# Side-chain edits in a helical minibinder against an SRPBCC domain protein

The starting design is a 63-residue minibinder that lays two helices against an SRPBCC domain-containing protein from Bacteroidota. All structures and binding outcomes described here come from computation, not experiment.

Target sequence: MESSNYHKTIEVIGNSRDAMKKISQINHWWKNDFSGRAEKLNDTFIVPFTAPSFVDFIVSEEIPGKKLVWKVTDCFLPWFQDKKEWNNTEVVFELSENKGKTRIDFTHVGLVPQMECFEVCQNGWNGHINALMKFINEGIGIPA

Starting binder sequence: SSEEERKRIRDALIDIVSDLFSDVMPIQEYLVKKLGMSEEEGMKMFLPYFQFLNELFKKFKKI

In silico complex, binder last:
Amino acid sequence: MESSNYHKTIEVIGNSRDAMKKISQINHWWKNDFSGRAEKLNDTFIVPFTAPSFVDFIVSEEIPGKKLVWKVTDCFLPWFQDKKEWNNTEVVFELSENKGKTRIDFTHVGLVPQMECFEVCQNGWNGHINALMKFINEGIGIPA
Amino acid sequence: SSEEERKRIRDALIDIVSDLFSDVMPIQEYLVKKLGMSEEEGMKMFLPYFQFLNELFKKFKKI
Repeated sequence: MESSNYHKTIEVIGNSRDAMKKISQINHWWKNDFSGRAEKLNDTFIVPFTAPSFVDFIVSEEIPGKKLVWKVTDCFLPWFQDKKEWNNTEVVFELSENKGKTRIDFTHVGLVPQMECFEVCQNGWNGHINALMKFINEGIGIPA
Repeated sequence: SSEEERKRIRDALIDIVSDLFSDVMPIQEYLVKKLGMSEEEGMKMFLPYFQFLNELFKKFKKI
């Protein structure tokens, strides 16, 4: 599908419930100064980028050990013509456990090649998802 | 093969611009945090560079 969403699959050590708890510890793999909570249905949180940019999220779906969805409720992305380009897009984690390992399917629904930010956002997600894998497997978080 | 080589060049140039875009962000953060620049001043200073990088993306995608 030419307009497919950004997607990345990783495999990590351990069970899916522990992996999901670490996904919600955003300060260890994505942004050290995020604020709020990213774990339970209807939790809200803010991920600040280069100030004054930010993205606001709500946890719109949570199935323990299986699925976590963060819906973008507002953003400010000053680098692009559409400064709210992430609005109403969704960050989706789908987890499946097999023999002491967990597969994580990461999808950013709405992040498609036609978006102005696609290449920059893809580059950023590639790095952050690698950091998540290191955090889950090795306990190594990103620097403060 | 000629088309394959063109694709490799296009992809590499896009990757380079993506890395540059990401590298400029810490520089802006440094100026705001370490030099007492306001967030607004920092964004005004660096926005034209980000806009230039966005134009490079557009040009390289057409290779």

At the centre of the interface, binder Phe21 rests against the target's Trp79, Phe80 and Val120, with binder Met25, Met43, Phe50 and Asn54 also gathered around Trp79. On one flank, binder Gln28, Glu29 and Glu39 meet target Thr50 and Ala51. On the other, binder Ile14, Ser18, Ser22, Phe57 and Lys61 face a target helix bearing Glu119 and Asn123.

Each candidate is made from, and compared with, the best design so far, called the reference.

## 1. K61R

The K61R variant shows reduced predicted binding to the target. In the reference, Lys61 of the binder's second helix forms a salt bridge with target Glu119. Arginine keeps the positive charge but spreads it over a larger, flat group. The candidate cannot be placed reliably on the target, so the cause of the loss is unclear.

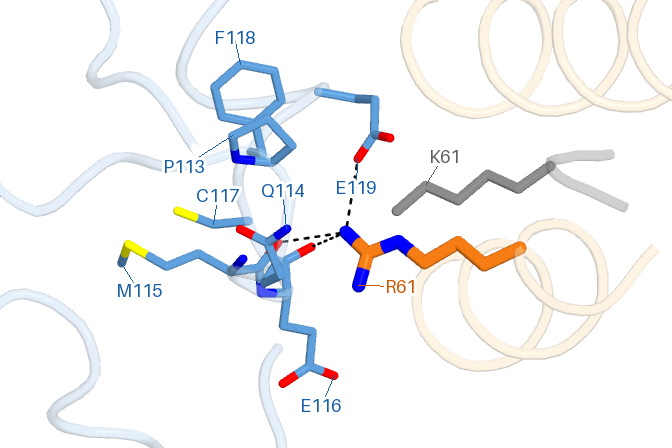
The K61R site beside target residues Pro113 to Glu119, with the old side chain in gray, the new one in orange and the target in blue. Dashes in these pictures mark polar contacts in a single prediction; the text goes by what most predictions agree on, which may be fewer bonds.

## 2. S22N

S22N is expected to weaken binding. Ser22, in the binder's first helix, hydrogen-bonds to target Asn123. Asparagine can also form such bonds, but its longer amide may not suit the spacing in this design. No dependable pose is available to check this.

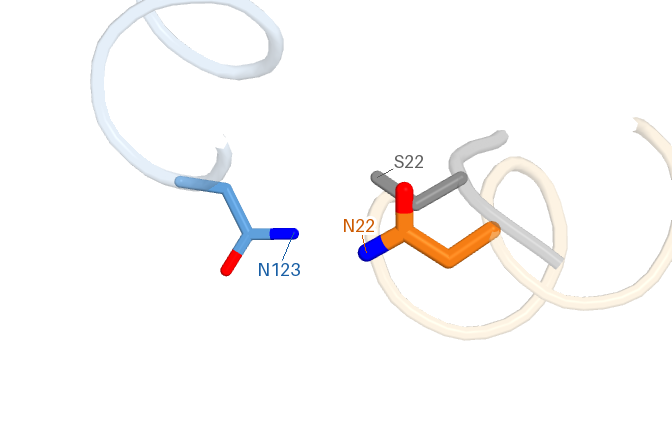
S22N beside target Asn123, with the variant laid onto the earlier design's pose.

## 3. E39P

Judged against the reference, the E39P variant's modelled hold on the target is far firmer. Both glutamate and proline lie against target Ala51, so the contacts alone do not explain the gain. Position 39 is near the beginning of the binder's second helix, where proline is often well tolerated. Its rigid, nonpolar ring may steady that turn and suit the target's methyl group better than a charged side chain does. This candidate becomes the reference.

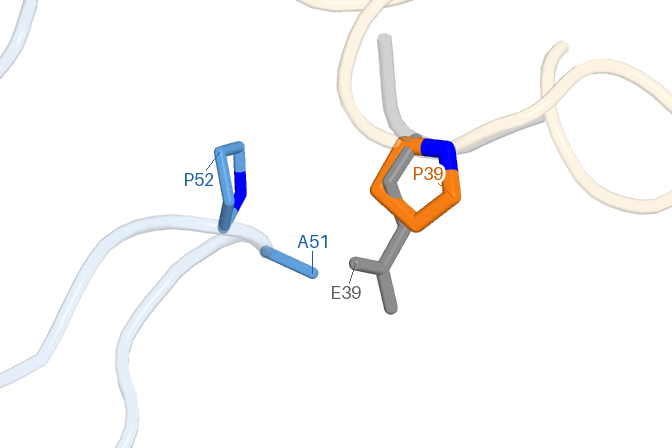
E39P beside target Ala51 and Pro52.

## 4. N54R

The N54R variant, modelled in complex with the target, appears to be a much weaker binder. Asn54, in the binder's second helix, hydrogen-bonds to the backbone of target Trp79. The variant's placement is uncertain, but a long, charged arginine is plausibly unable to reproduce a bond made at such short reach.

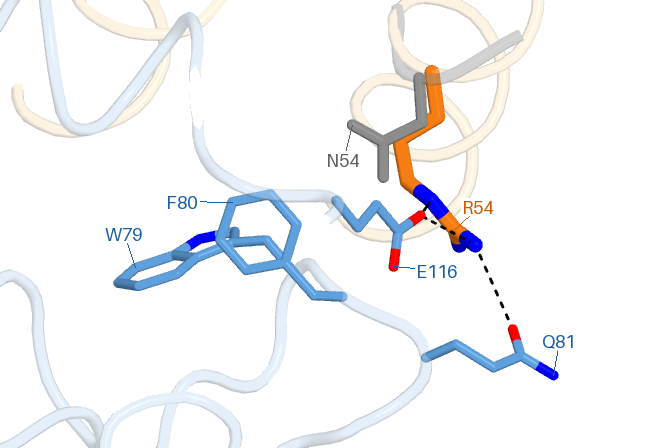
N54R among target Trp79, Phe80, Gln81 and Glu116.

## 5. L47F

Against the reference, the L47F variant loses heavily on predicted affinity. Leu47, in the binder's second helix, only grazes target Pro78 and Trp79. Light contact need not imply spare room: a rigid phenyl ring could crowd this loop or disturb the binder's own packing. Without a trustworthy pose, both explanations remain conjecture.

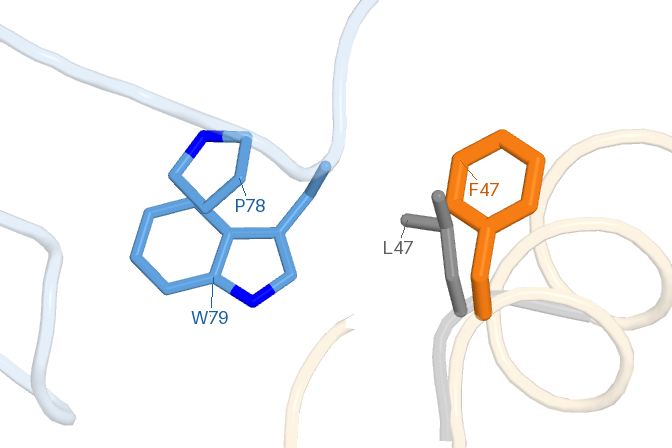
L47F near target Pro78 and Trp79, with the variant superimposed on the earlier pose.

## 6. R8E, S18V, P39A and M43L

Computed binding after R8E, S18V, P39A and M43L together is far worse than that of the reference. In the binder's first helix, Arg8 has no lasting target contact and Ser18 leans on target Asn123. In the second, Pro39 meets target Ala51, and Met43 meets target Pro52, Pro78 and Trp79. The candidate has no well-defined bound position. Giving up the proline is a plausible cost, but no edit can be singled out.

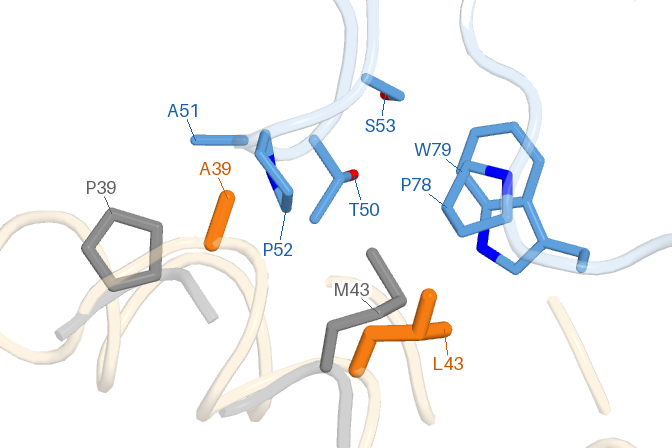
M43L and P39A near target Ala51, Pro52, Pro78 and Trp79, overlaid on the earlier pose.

## 7. M43K

The M43K variant shows greatly reduced binding in the prediction. Binder Met43 sits against a largely nonpolar patch formed by target Pro52, Pro78 and Trp79. Lysine is similarly long and flexible, but its charged tip is costly to shield from water. That penalty is a likely explanation, although the variant yields no reliable complex.

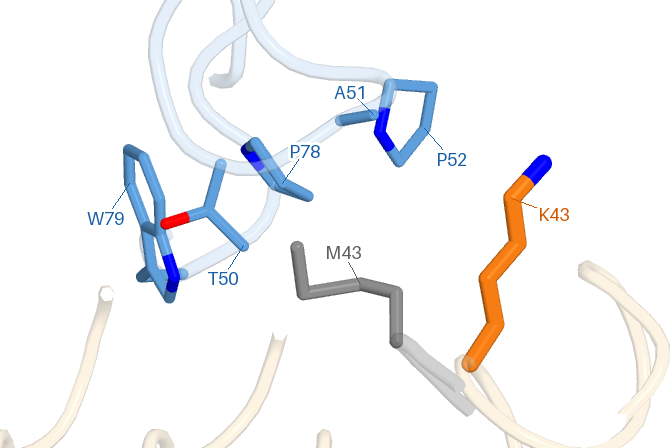
M43K near target Pro52, Pro78 and Trp79, with the variant placed on the earlier pose.

## 8. F21V

F21V is expected to weaken binding severely. From the binder's first helix, Phe21 spans target Trp79, Phe80 and Val120, linking the aromatic loop to the target helix. Valine is hydrophobic but much shorter, and probably leaves this central space unfilled. Where the variant would sit is unresolved.

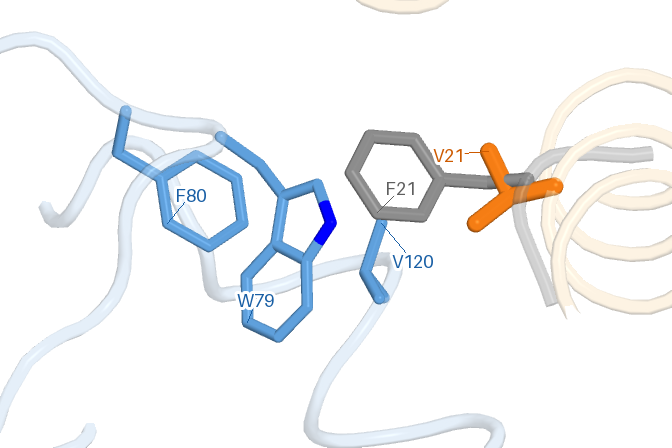
F21V beside target Trp79, Phe80 and Val120, shown on the earlier design's pose.

## 9. F50Y

Compared with the reference, the F50Y variant's predicted grip on the target is firmer. The ring at position 50, in the binder's second helix, lies against target Trp79 before and after the edit, and binder Pro39 now also reaches target Pro52. The added hydroxyl has no evident hydrogen-bond partner on the target, so it may act by subtly adjusting how the binder sits. This candidate, carrying E39P and F50Y, becomes the reference.

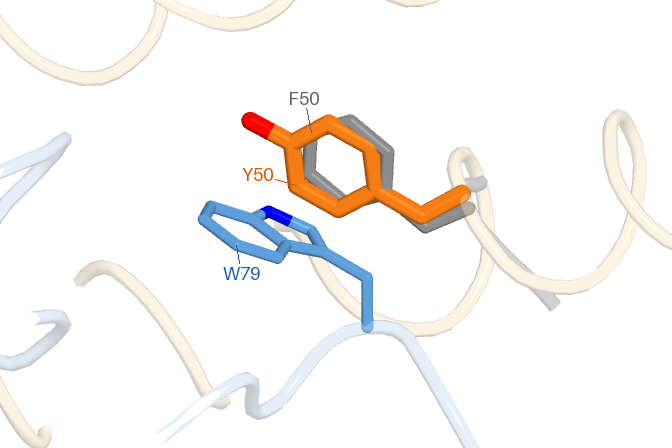
F50Y beside target Trp79.

## 10. E41K

Modelled with the target, the E41K variant seems to bind about as well as the reference. Neither side chain at this position in the binder's second helix engages the target consistently, which probably explains why reversing the charge matters little. Elsewhere, binder Met43 gains contact with target Thr50, while binder Pro39 leaves target Pro52. The edit is not kept.

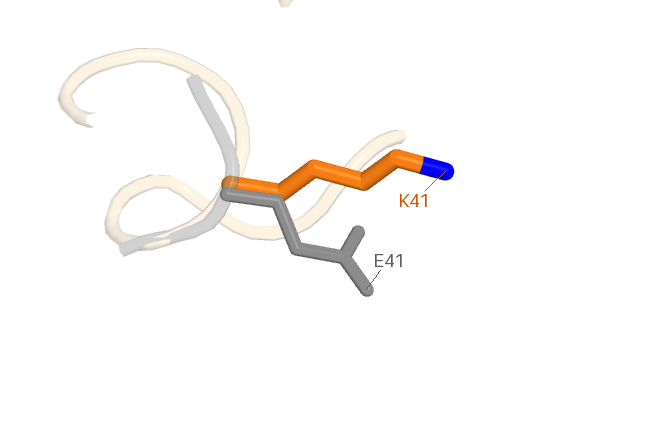
E41K, with no target residue close enough to be drawn.

## 11. E29D

Against the reference, the E29D variant loses on computed affinity. Glu29, in the binder's first helix, both touches and hydrogen-bonds to target Thr50. Aspartate, shorter by one methylene group, keeps the touch but loses the bond, suggesting that reach matters here. A new hydrogen bond between binder Asp19 and target Asn123 apparently does not compensate.

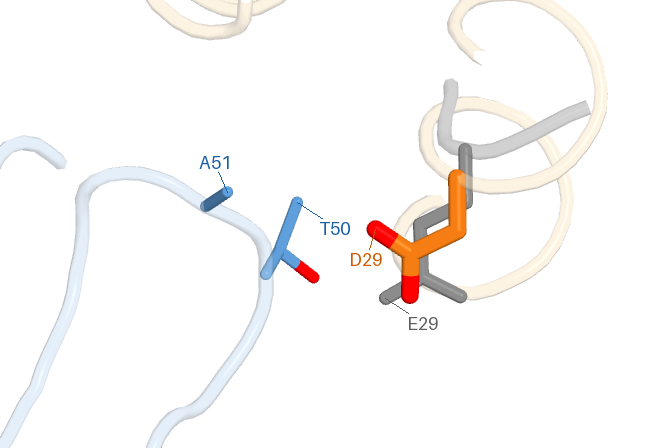
E29D beside target Thr50 and Ala51.

## 12. Y50Q

Predicted binding after Y50Q is far worse than that of the reference. Binder Tyr50 presents a broad aromatic face to target Trp79. Glutamine offers a polar tip but no ring, and the variant cannot be positioned with confidence. Polarity alone therefore seems no substitute for aromatic packing.

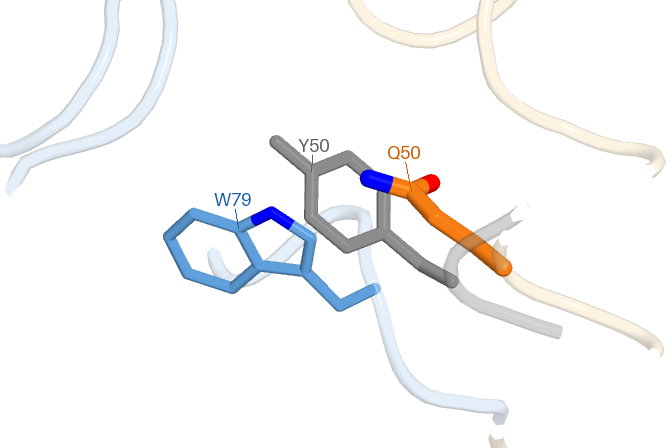
Y50Q beside target Trp79, superimposed on the earlier pose.

## 13. S18V, S22N, F57R and K61R

The variant combining S18V, S22N, F57R and K61R shows improved predicted binding. In the binder's first helix, Val18 extends the serine's contact with target Asn123 to Glu119 and Val120. Asn22 hydrogen-bonds to target Asn123, which Ser22 only brushes in the current reference.

In the second helix, Phe57 lies against target Glu119 and Val120. Its replacement, Arg57, gives up Val120 but forms a salt bridge with Glu119 and a hydrogen bond to the backbone of target Glu116. Arg61 preserves the lysine's salt bridge to Glu119 and adds hydrogen bonds to the backbone of target Met115 and Glu116. Binder Lys58, itself unedited, now pairs with Glu116.

Arginine plausibly suits this acidic flank because it can engage carboxylates and backbone carbonyls together, but no single edit can be credited. S22N and K61R each lower predicted binding when made alone in the starting design, so their effects may depend on context. All four edits pass into the new reference.

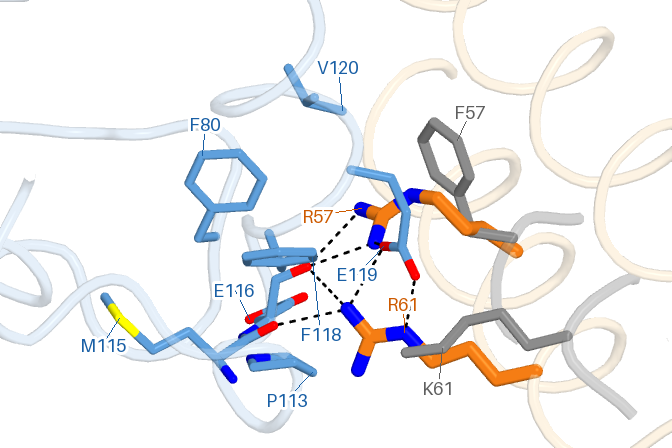
K61R and F57R near target Met115, Glu116, Glu119 and Val120.

## 14. M43L

M43L is expected to leave binding essentially as it is. Binder Leu43 keeps the methionine's contacts with target Pro52 and Pro78, and exchanges Trp79 for Phe76. Set beside the lysine result, this suggests that the patch needs nonpolar character more than one exact shape. The reference retains Met43.

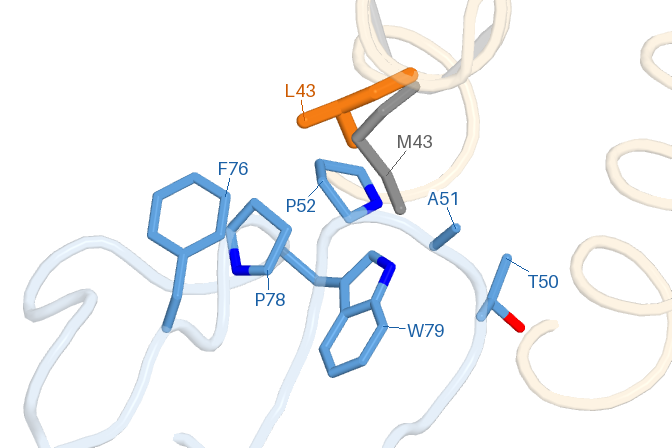
M43L among target Pro52, Phe76, Pro78 and Trp79.

## 15. E29D

Judged against the present reference, the E29D variant's modelled hold is much looser. Binder Glu29 hydrogen-bonds to target Thr50, whereas Asp29 only skims Thr50 and Ala51. The shorter side chain loses this bond in both backgrounds, which strengthens the inference that glutamate's length is needed.

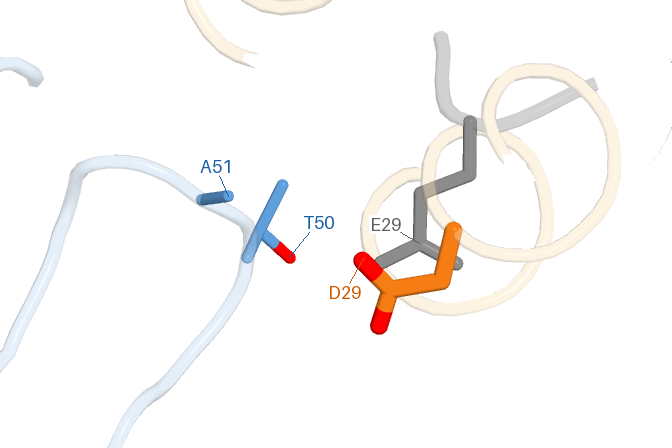
E29D in the present reference, near target Thr50 and Ala51.

## 16. S1M

The S1M variant, modelled in the complex, is seemingly a weaker binder. Neither serine nor methionine at the binder's amino terminus stays in contact with the target. Binder Arg61 loses its hydrogen bonds to the backbone of target Met115 and Glu116, but the contacts do not explain how this edit would cause that.

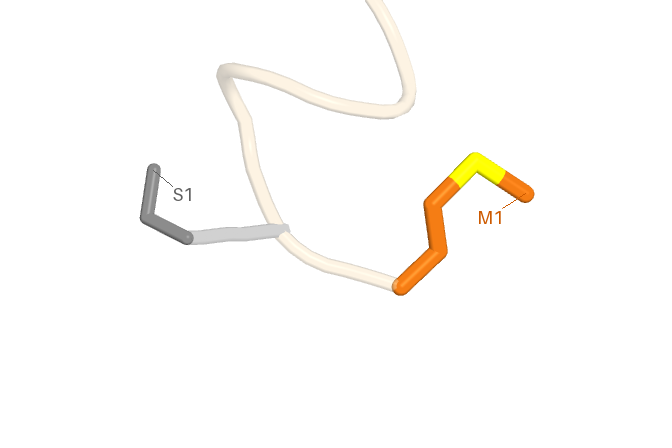
S1M, with the old binder laid onto the new pose and no target residue close enough to be drawn.

## 17. Y50F

Against the reference, the Y50F variant loses by a wide margin on predicted affinity. Binder Phe50 still rests on target Trp79, yet hydrogen bonds disappear on both flanks: from binder Glu29 to target Thr50, and from binder Arg61 to the backbone of target Met115 and Glu116. Tyrosine thus outperforms phenylalanine in both comparisons, perhaps because its hydroxyl indirectly helps to seat the whole binder.

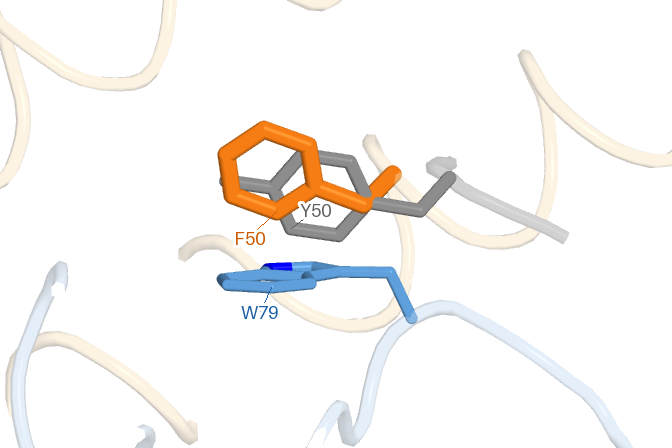
Y50F beside target Trp79.

## What the target wants from a binder

The best design overall is candidate 13, which carries S18V, S22N, E39P, F50Y, F57R and K61R. It is predicted to bind far better than the starting design, and its interface is modelled with confidence.

Final binder sequence: SSEEERKRIRDALIDIVVDLFNDVMPIQEYLVKKLGMSPEEGMKMFLPYYQFLNELRKKFRKI

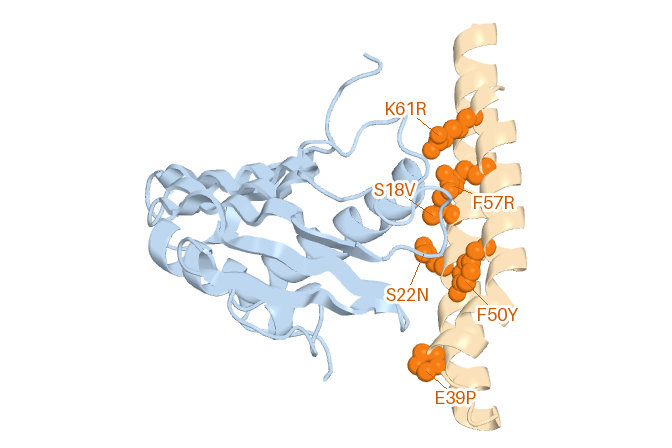
The whole final complex, with the target in pale blue, the binder in pale orange and side chains that differ from the start as orange spheres.

Around target Trp79, the predictions favor a large hydrophobic ring at binder position 21, tyrosine at 50 and a short hydrogen-bonding asparagine at 54. Position 43 takes a nonpolar methionine or leucine. Toward target Thr50 and Ala51, they favor the reach of glutamate at 29 and proline at 39. Along the target's Met115 to Asn123 stretch, they favor binder Val18, Asn22, Arg57 and Arg61 as a set, with Lys58 meeting target Glu116. Binder Glu55 lies near that same negative charge, a possible liability that remains untested.

The predictions argue against shrinking binder residues 21 or 29, enlarging Leu47 to phenylalanine, placing lysine at 43 or arginine at 54, and removing either the ring or the hydroxyl of Tyr50. They also discourage introducing Asn22 or Arg61 alone into the starting design.